Designing a minibinder against a DUF1989 domain-containing protein

The target is a DUF1989 domain-containing protein from Enterobacteriaceae, and the sequence used here may be one domain of it. All structures and binding effects described below are computed, not measured.

Target sequence: MANYPAAYQSTSGSALDVDRDFYKALAEGPRELITSHLIPIRTGFAWEVPAGHLFRITTPEGPQVGDLNIWNRRDPRERMWVSRTRQLQRAHLSTYDRLWSNLPFIRPIATITADSLADYGIDSDGGRVHDLMGTRCDPYVNKLLTGEDFDFHCHSNLVRAVQPWGLTEFDVHDVMNVFQCTGLNDNDQYFMKACPAKKGDYLEFFAEIDLLCALSTCPGGDLSLPMWGEEAQDTLRVCRPLGVEIYKPQADLVANWTPPVSPDYRGNHGMQLKPVAW

Starting minibinder, 65 residues: MKLEELSLEEQIELFNKLYEKVPPEVVAEYVQKAQQKGVDLVEVLKALIESDDLDEVYEKYLEER

Backbone model:
């Protein structure tokens, strides 16, 4: 049976077309390490990335899942839109996939330039890496399902991480689950598997605009231990830190690049303005 | 001492001790500021565990001049 075609196709010259040569040159080209950070277990951390810079999320001590949020640093009303990104790109992201912002901005705000797990593919259970199908764990669902309080779910970690920027719980949004292996089983139900990352793995992004990023070291660690049911175990022992590295590419590599612009939609949804004398 | 110089078991022990004694929002603030200033994160976190005076830790490691 033929593979059913994608609803949105990245054809040459279209708005979804990606200049792969440009991003390849960035990934392989000279860059200066500006700063690096280590994010402790079960913690959230936020950082800024200037437009035209690169950043990596890394596994310096072995497998760990990270939950990522991204905002426009200059206007946090613009932020990563997971469901549209999944629709326009794919449900698991890798090299040359782009992270698209919400309405009315709807533009790429980051582009993946390199992925040490790019060759993971699809495993025997149907799992793939760097998930956009799920969302973040949170204390509200946890309270609903278990009756217990816990303050280190990814939602809470992200909330605390962005407080210095004046952001609140309502600015935290659906995440990209970096290094997380997920899929749909034969009943069309979401599953999560042990993270396949190893020491030294990474996912690298190019900042298309000035970014504020936040990352949570998931309290489930590498997800190799069952979190629920009769076999549930304390996942703390499989938690590991994550790393962040920020790079400035050599200036000539970005000399002809400019930030993406939002579409110039002026249709006003078919509405007419009401008279001032209402 | 850098966090990666601790074994994973030592990092877990640090986390457990830290969150038994220190409110999570304080931990998040101190992690963020220590990284921004480039000070030794492990030293700051151990000081949070060992000190009864959070202002003293802040003044020693994180205060701007």
């Amino acid at each position: 049976m033929a593979n059913y075609p994608a609803a949105y196709q990245s054809t040459s010259g279209s708005a979804l077309d990606v200049d792969r040569d440009f991003y390849k040159a960035l990934a392989e080209g000279p860059r200066e390490l500006i700063t690096s950070h280590l994010i402790p277990i079960r913690t959230g951390f936020a950082w800024e990335v200037p437009a035209g810079h690169l950043f990596r999320i890394t596994t310096p001590e072995g497998p760990q899942v990270g939950d990522l949020n991204i905002w426009n640093r200059r206007d946090p009303r613009e932020r990563m839109w997971v469901s549209r990104t999944r629709q326009l790109q794919r449900a698991h992201l890798s090299t040359y996939d782009r992270l698209w912002s919400n309405l009315p901005f709807i533009r790429p705000i980051a582009t993946i330039t390199a992925d040490s797990l790019a060759d993971y593919g699809i495993d025997s259970d149907g799992g793939r890496v760097h998930d956009l199908m799920g969302t973040r764990c949170d204390p509200y669902v946890n309270k609903l399902l278990t009756g217990e309080d816990f303050d280190f779910h990814c939602h809470s970690n992200l909330v605390r991480a962005v407080q210095p920027w004046g952001l609140t719980e309502f600015d935290v949004h659906d995440v990209m689950n970096v290094f997380q292996c997920t899929g749909l089983n034969d009943n069309d139900q979401y599953f999560m598997k042990a993270c396949p990352a190893k020491k030294g793995d990474y996912l690298e992004f190019f900042a298309e605009i000035d970014l504020l990023c936040a990352l949570s070291t998931c309290p489930g660690g590498d997800l190799s231990l069952p979190m629920w049911g009769e076999e549930a175990q304390d996942t703390l022992r499989v938690c590991r830190p994550l790393g962040v590295e920020i790079y400035k590419p050599q200036a000539d590599l970005v000399a002809n690049w400019t930030p993406p612009v939002s579409p110039d939609y002026r249709g006003n949804h078919g509405m007419q303005l009401k008279p001032v004398a209402w | 001492m850098k966090l990666e110089e601790l074994s994973l078991e030592e990092q877990i022990e640090l986390f457990n001790k830290l969150y038994e004694k220190v409110p999570p929002e304080v931990v998040a603030e101190y992690v963020q500021k220590a990284q921004q200033k480039g000070v030794d994160l492990v030293e700051v976190l151990k000081a949070l565990i060992e000190s009864d005076d959070l202002d003293e830790v802040y003044e020693k490691y994180l205060e701007e001049r």

The site on the target includes strand residues H37, L38, F45 and A46 and the intervening loop from P40 to T43. Further loops supply E61, F152, W165 and the stretch from L236 to P241, while a helix supplies R160. The starting binder meets this surface with its N-terminal loop and first two helices. Each variant is made from the best design so far and compared with it.

Does A28D give the binder better affinity for the target than the starting design has?

Prediction: No, poorer affinity. Binder A28, in helix 2, rests against target R160. Aspartate might seem a natural partner for arginine, but the variant cannot be placed reliably on the target. The spot may suit a small side chain better than a carboxylate, which is costly to strip of water. Alanine stays.

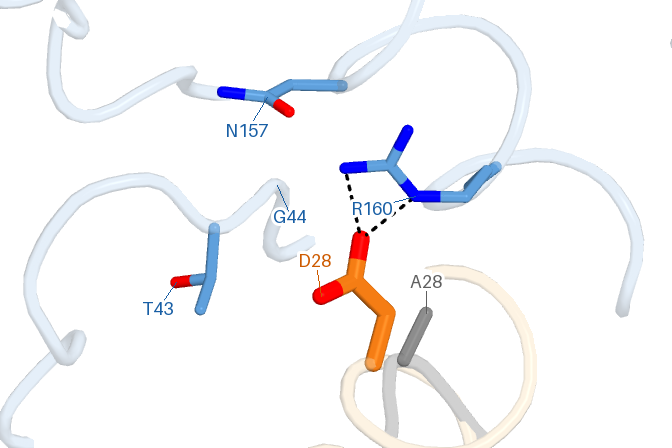
A28D with target T43, N157 and R160, showing the old side chain in gray, the new one in orange and target residues in blue. The close-ups each come from a single predicted structure, whose polar contacts are dashed; the text goes by what most predictions agree on, which may be fewer bonds.

Would the L8Y variant bind the target better or worse than the starting design?

Prediction: Worse. Binder L8, in helix 1, lies against target E61 and R240, whose side chains offer nonpolar stems as well as charged tips. With tyrosine, no dependable binding arrangement emerges. A long, rigid ring may fit poorly where leucine sits, and the mutation is dropped.

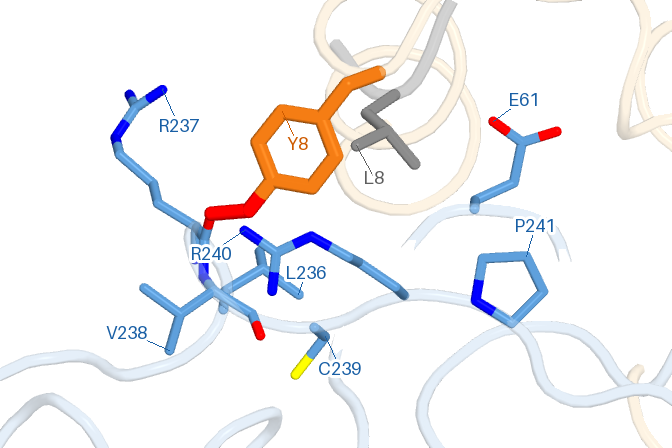
L8Y with target E61 and the stretch from L236 to P241.

Is the effect of L8K on affinity positive, negative or null?

Prediction: Negative. Lysine could in principle pair with target E61, but leucine's other partner, target R240, shares its positive charge. The variant's placement is uncertain, so repulsion is only a possibility. Together with the tyrosine result, this suggests a preference for a medium aliphatic side chain, and binder L8 remains.

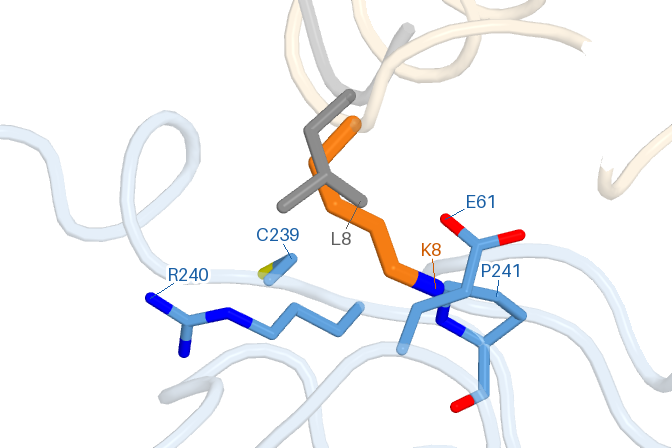
L8K laid onto the earlier design's pose, with target E61, R240 and P241.

Does L41V compromise recognition of the target?

Prediction: Yes, recognition is compromised. Binder L41, in helix 3, only grazes target L38 and P40, yet the valine variant has no well-defined position on the target. Such light contact hardly explains the loss. Valine is shorter and less favorable in helices, so it may unsettle the binder's own fold. Leucine is kept.

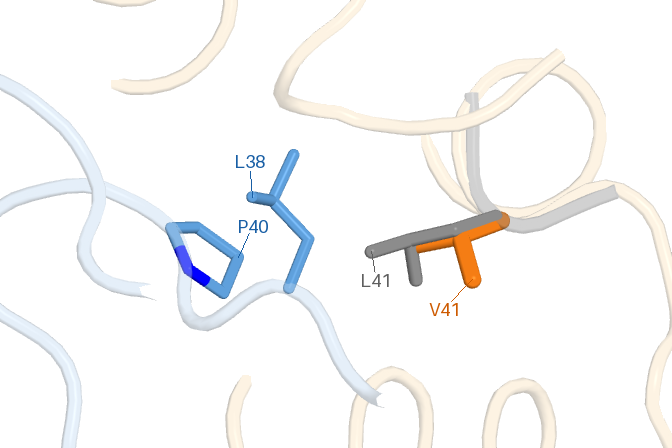
L41V overlaid on the earlier design's pose, with target L38 and P40.

What's the verdict on Q35I?

Prediction: Favorable, with improved binding. Binder Q35, in helix 2, contacts target H37 and F45 and hydrogen-bonds to the backbone of target L38. Isoleucine gives up that bond but keeps both ring contacts, which plausibly suit a nonpolar side chain. Elsewhere, binder F15 trades target R42 and L236 for P40, and binder N16 reaches target L236. Q35I is carried forward.

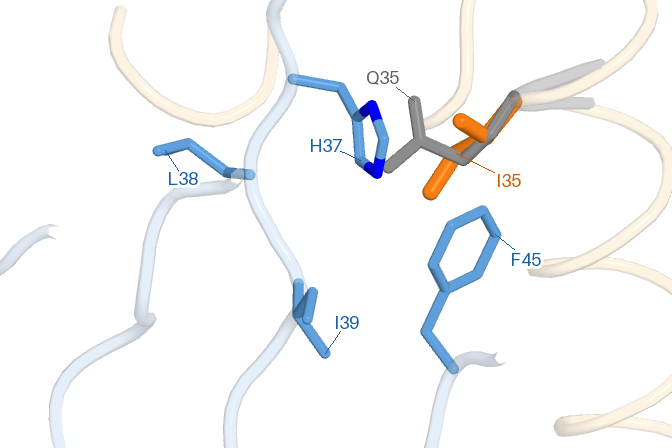
Q35I with target H37, L38, I39 and F45.

Can you tell whether E4M leaves binding better or worse than in the best design so far?

Prediction: Far worse. Binder E4, in the N-terminal loop, leans on target L38. Methionine looks compatible with a leucine neighbor, but the resulting complex is too uncertain to interpret. The one original contact does not account for so large a drop; glutamate's charge or its preference for water may matter. E4 stays.

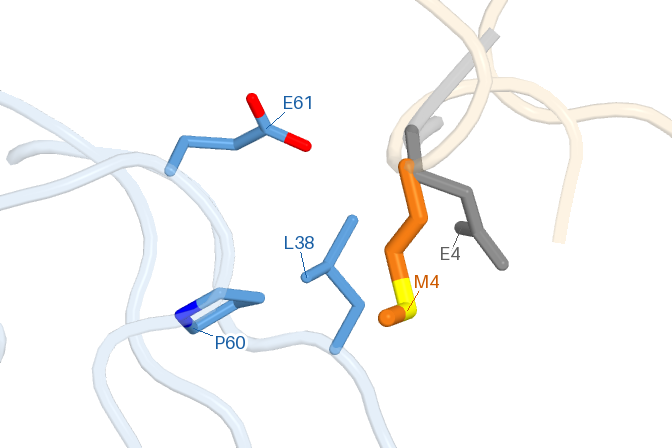
E4M with target L38, P60 and E61.

Does I12F give better affinity than the best design so far has?

Prediction: No, much poorer affinity. Binder I12, in helix 1, nestles against target L236 and R237. Phenylalanine is also hydrophobic, but the variant finds no convincing fit. Shape is the likely issue, since a broad, flat ring needs more room than isoleucine. The mutation is discarded.

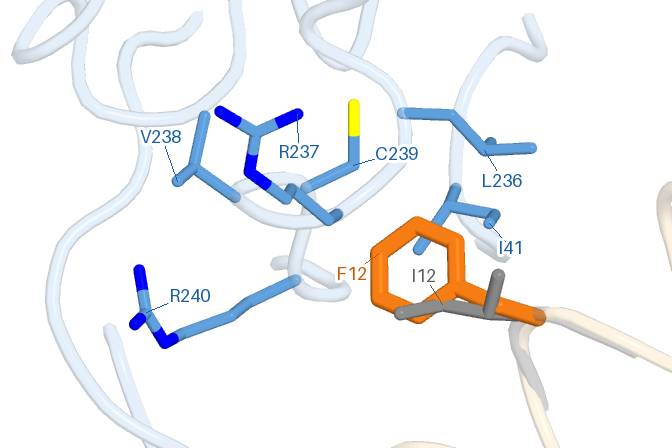
I12F laid onto the earlier design's pose, with target I41, L236, R237 and R240.

Would the I35F variant bind better or worse than the best design so far?

Prediction: Worse. Binder I35 touches target H37 and F45, and another ring could conceivably stack with them. No trustworthy arrangement supports that idea, however. Nonpolar character alone seems insufficient here, and a compact, branched shape may count too. Isoleucine is retained.

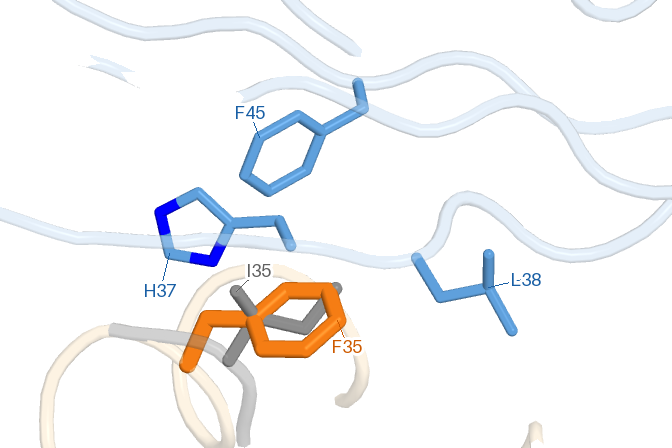
I35F with target H37, L38 and F45.

Is the effect of Q32V on affinity positive, negative or null?

Prediction: Strongly negative. Binder Q32, in helix 2, lies against target F45 and W165 and hydrogen-bonds to the backbone of target A46. The variant's contacts cannot be assigned reliably, but valine has less reach and no polar side-chain group. It probably sacrifices both the bond and some packing, so glutamine stays.

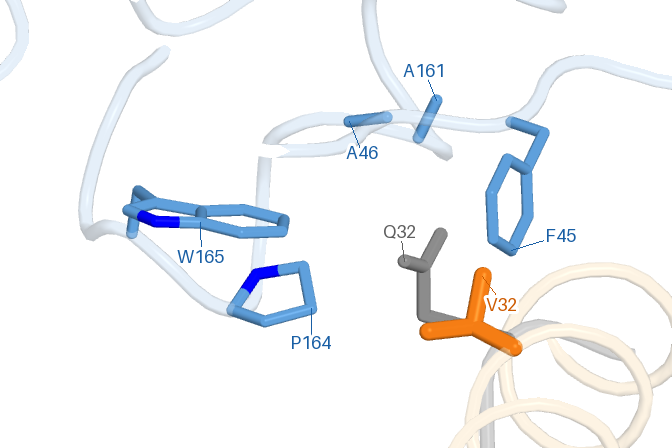
Q32V overlaid on the earlier design's pose, with target F45, A46 and W165.

Does N16E compromise recognition of the target?

Prediction: No, recognition improves greatly. Binder position 16, in helix 1, touches target L236 both before and after, so the contacts leave the gain unexplained. One possibility is longer-range attraction between glutamate and the site's arginines, such as target R237, although no salt bridge appears. N16E joins Q35I in the best design so far.

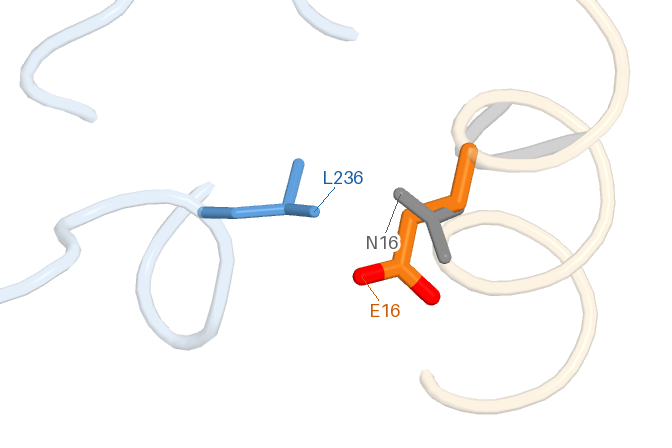
N16E with target L236.

What's the verdict on V31I?

Prediction: Unfavorable, with weaker binding. Binder V31, in helix 2, sits on target P40. Isoleucine keeps that contact and also reaches target T43, while binder F15 loses its own contact with T43. The extra carbon may crowd an already filled space, so touching more of the target need not help. Valine remains.

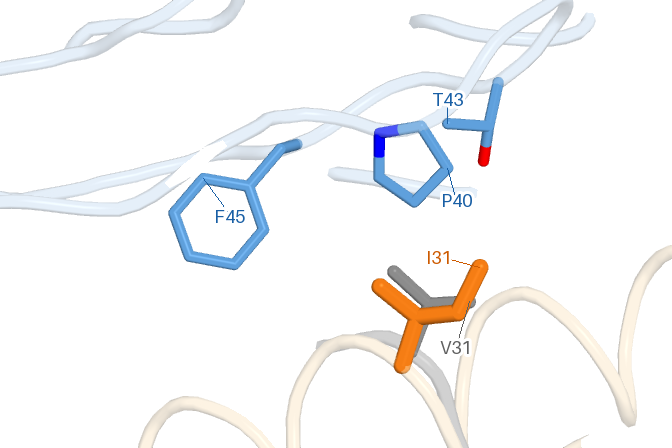
V31I with target P40, T43 and F45.

Can you tell whether F15M leaves binding better or worse than in the best design so far?

Prediction: Better. At this stage binder F15, in helix 1, contacts target P40, I41 and T43. Methionine keeps the first two and lets go of T43, while binder L41 settles against target P40. A slimmer, flexible side chain may follow this target loop more closely than a ring can. F15M is carried forward with N16E and Q35I.

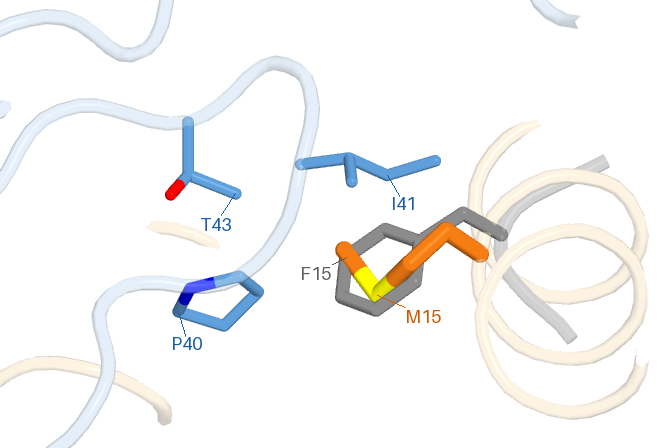
F15M with target P40, I41 and T43.

Does E16K give better affinity than the best design so far has?

Prediction: No, far poorer affinity. Lysine touches target L236 just as glutamate does, so again the contacts offer no explanation. Glutamate now outperforms both neutral asparagine and positive lysine at this binder position, supporting the inference that negative charge suits this part of the site. E16 is kept.

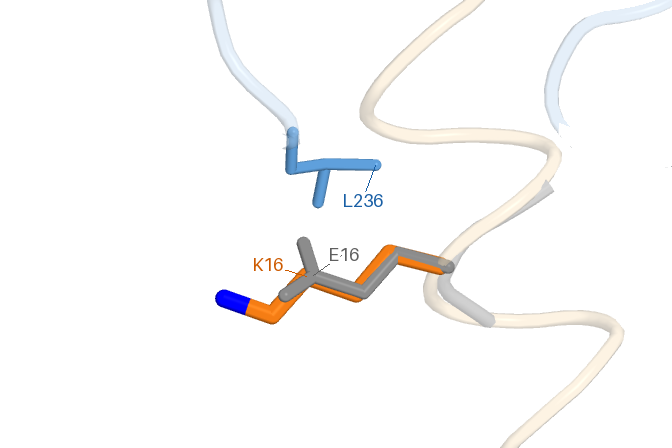
E16K with target L236.

Would the I35Q variant bind better or worse than the best design so far?

Prediction: Worse. Returning to glutamine restores the hydrogen bond to the backbone of target L38 and preserves contact with target H37 and F45. The bond presumably does not repay the cost of taking an amide out of water. Isoleucine's advantage holds with binder M15 and E16 present, and it stays.

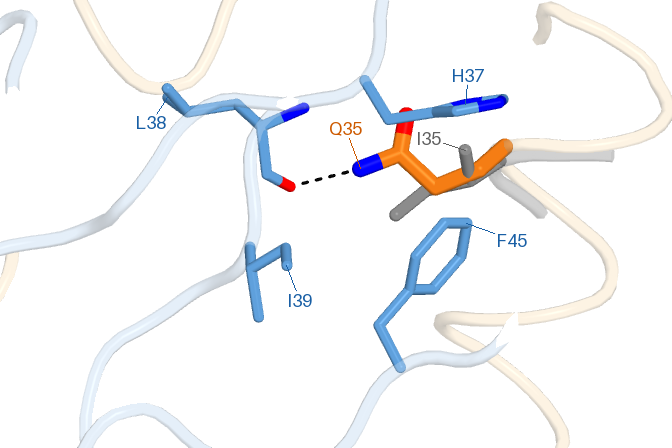
I35Q with target H37, L38, I39 and F45.

Is the effect of Q32W on affinity positive, negative or null?

Prediction: Negative. Tryptophan keeps glutamine's contacts with target F45 and W165 and adds target P164, but loses the hydrogen bond to the backbone of target A46. Binder L41 also comes away from target P40. With both valine and tryptophan falling short, the slender shape and hydrogen bond of glutamine seem to matter more than added nonpolar surface. Binder Q32 remains.

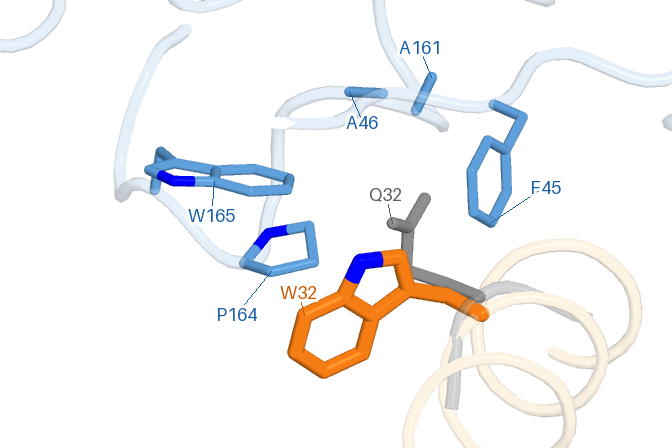
Q32W with target F45, A46, P164 and W165.

Does L3V compromise recognition of the target?

Prediction: Yes, recognition suffers. In the best design so far, binder L3 reaches from the N-terminal loop to target P40. Valine contacts target L38 instead. The shorter side chain may leave the proline's nonpolar ring less well covered, and leucine is retained.

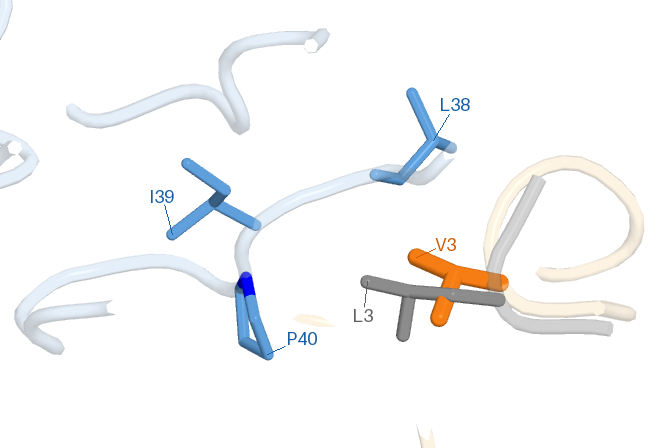
L3V with target L38, I39 and P40.

The best design overall carries F15M, N16E and Q35I. It is predicted to bind far better than the starting design, and its interface is modelled with confidence.

Final sequence: MKLEELSLEEQIELMEKLYEKVPPEVVAEYVQKAIQKGVDLVEVLKALIESDDLDEVYEKYLEER

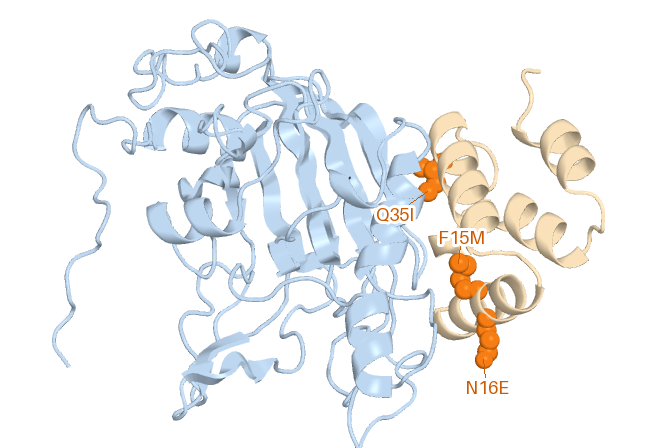
The whole final complex, with the target in pale blue, the binder in pale orange and the side chains changed by F15M, N16E and Q35I as orange spheres.

The predictions favor a binder that surrounds target P40 with well-fitted nonpolar side chains, namely binder L3, M15, V31 and L41. They also favor aliphatic residues at binder L8, against target R240, and at binder I12, against target I41, L236 and R237. Binder Y19 and P24 both contact target F152, but their preferences are untested.

Around target F45, two binder positions call for different chemistry. Position 35 does best with isoleucine, even at the price of a hydrogen bond, whereas position 32 does best with glutamine bonded to the backbone of target A46. Glutamate is favored at binder position 16, where it brings the largest predicted gain, and over methionine at position 4. Alanine is preferred to aspartate at binder position 28, despite the neighboring target R160.

On the binder, the predictions argue against aromatic rings at positions 8, 12, 15, 32 and 35, lysine at 8 or 16, shortening to valine at 3, 32 or 41, and enlarging valine to isoleucine at 31.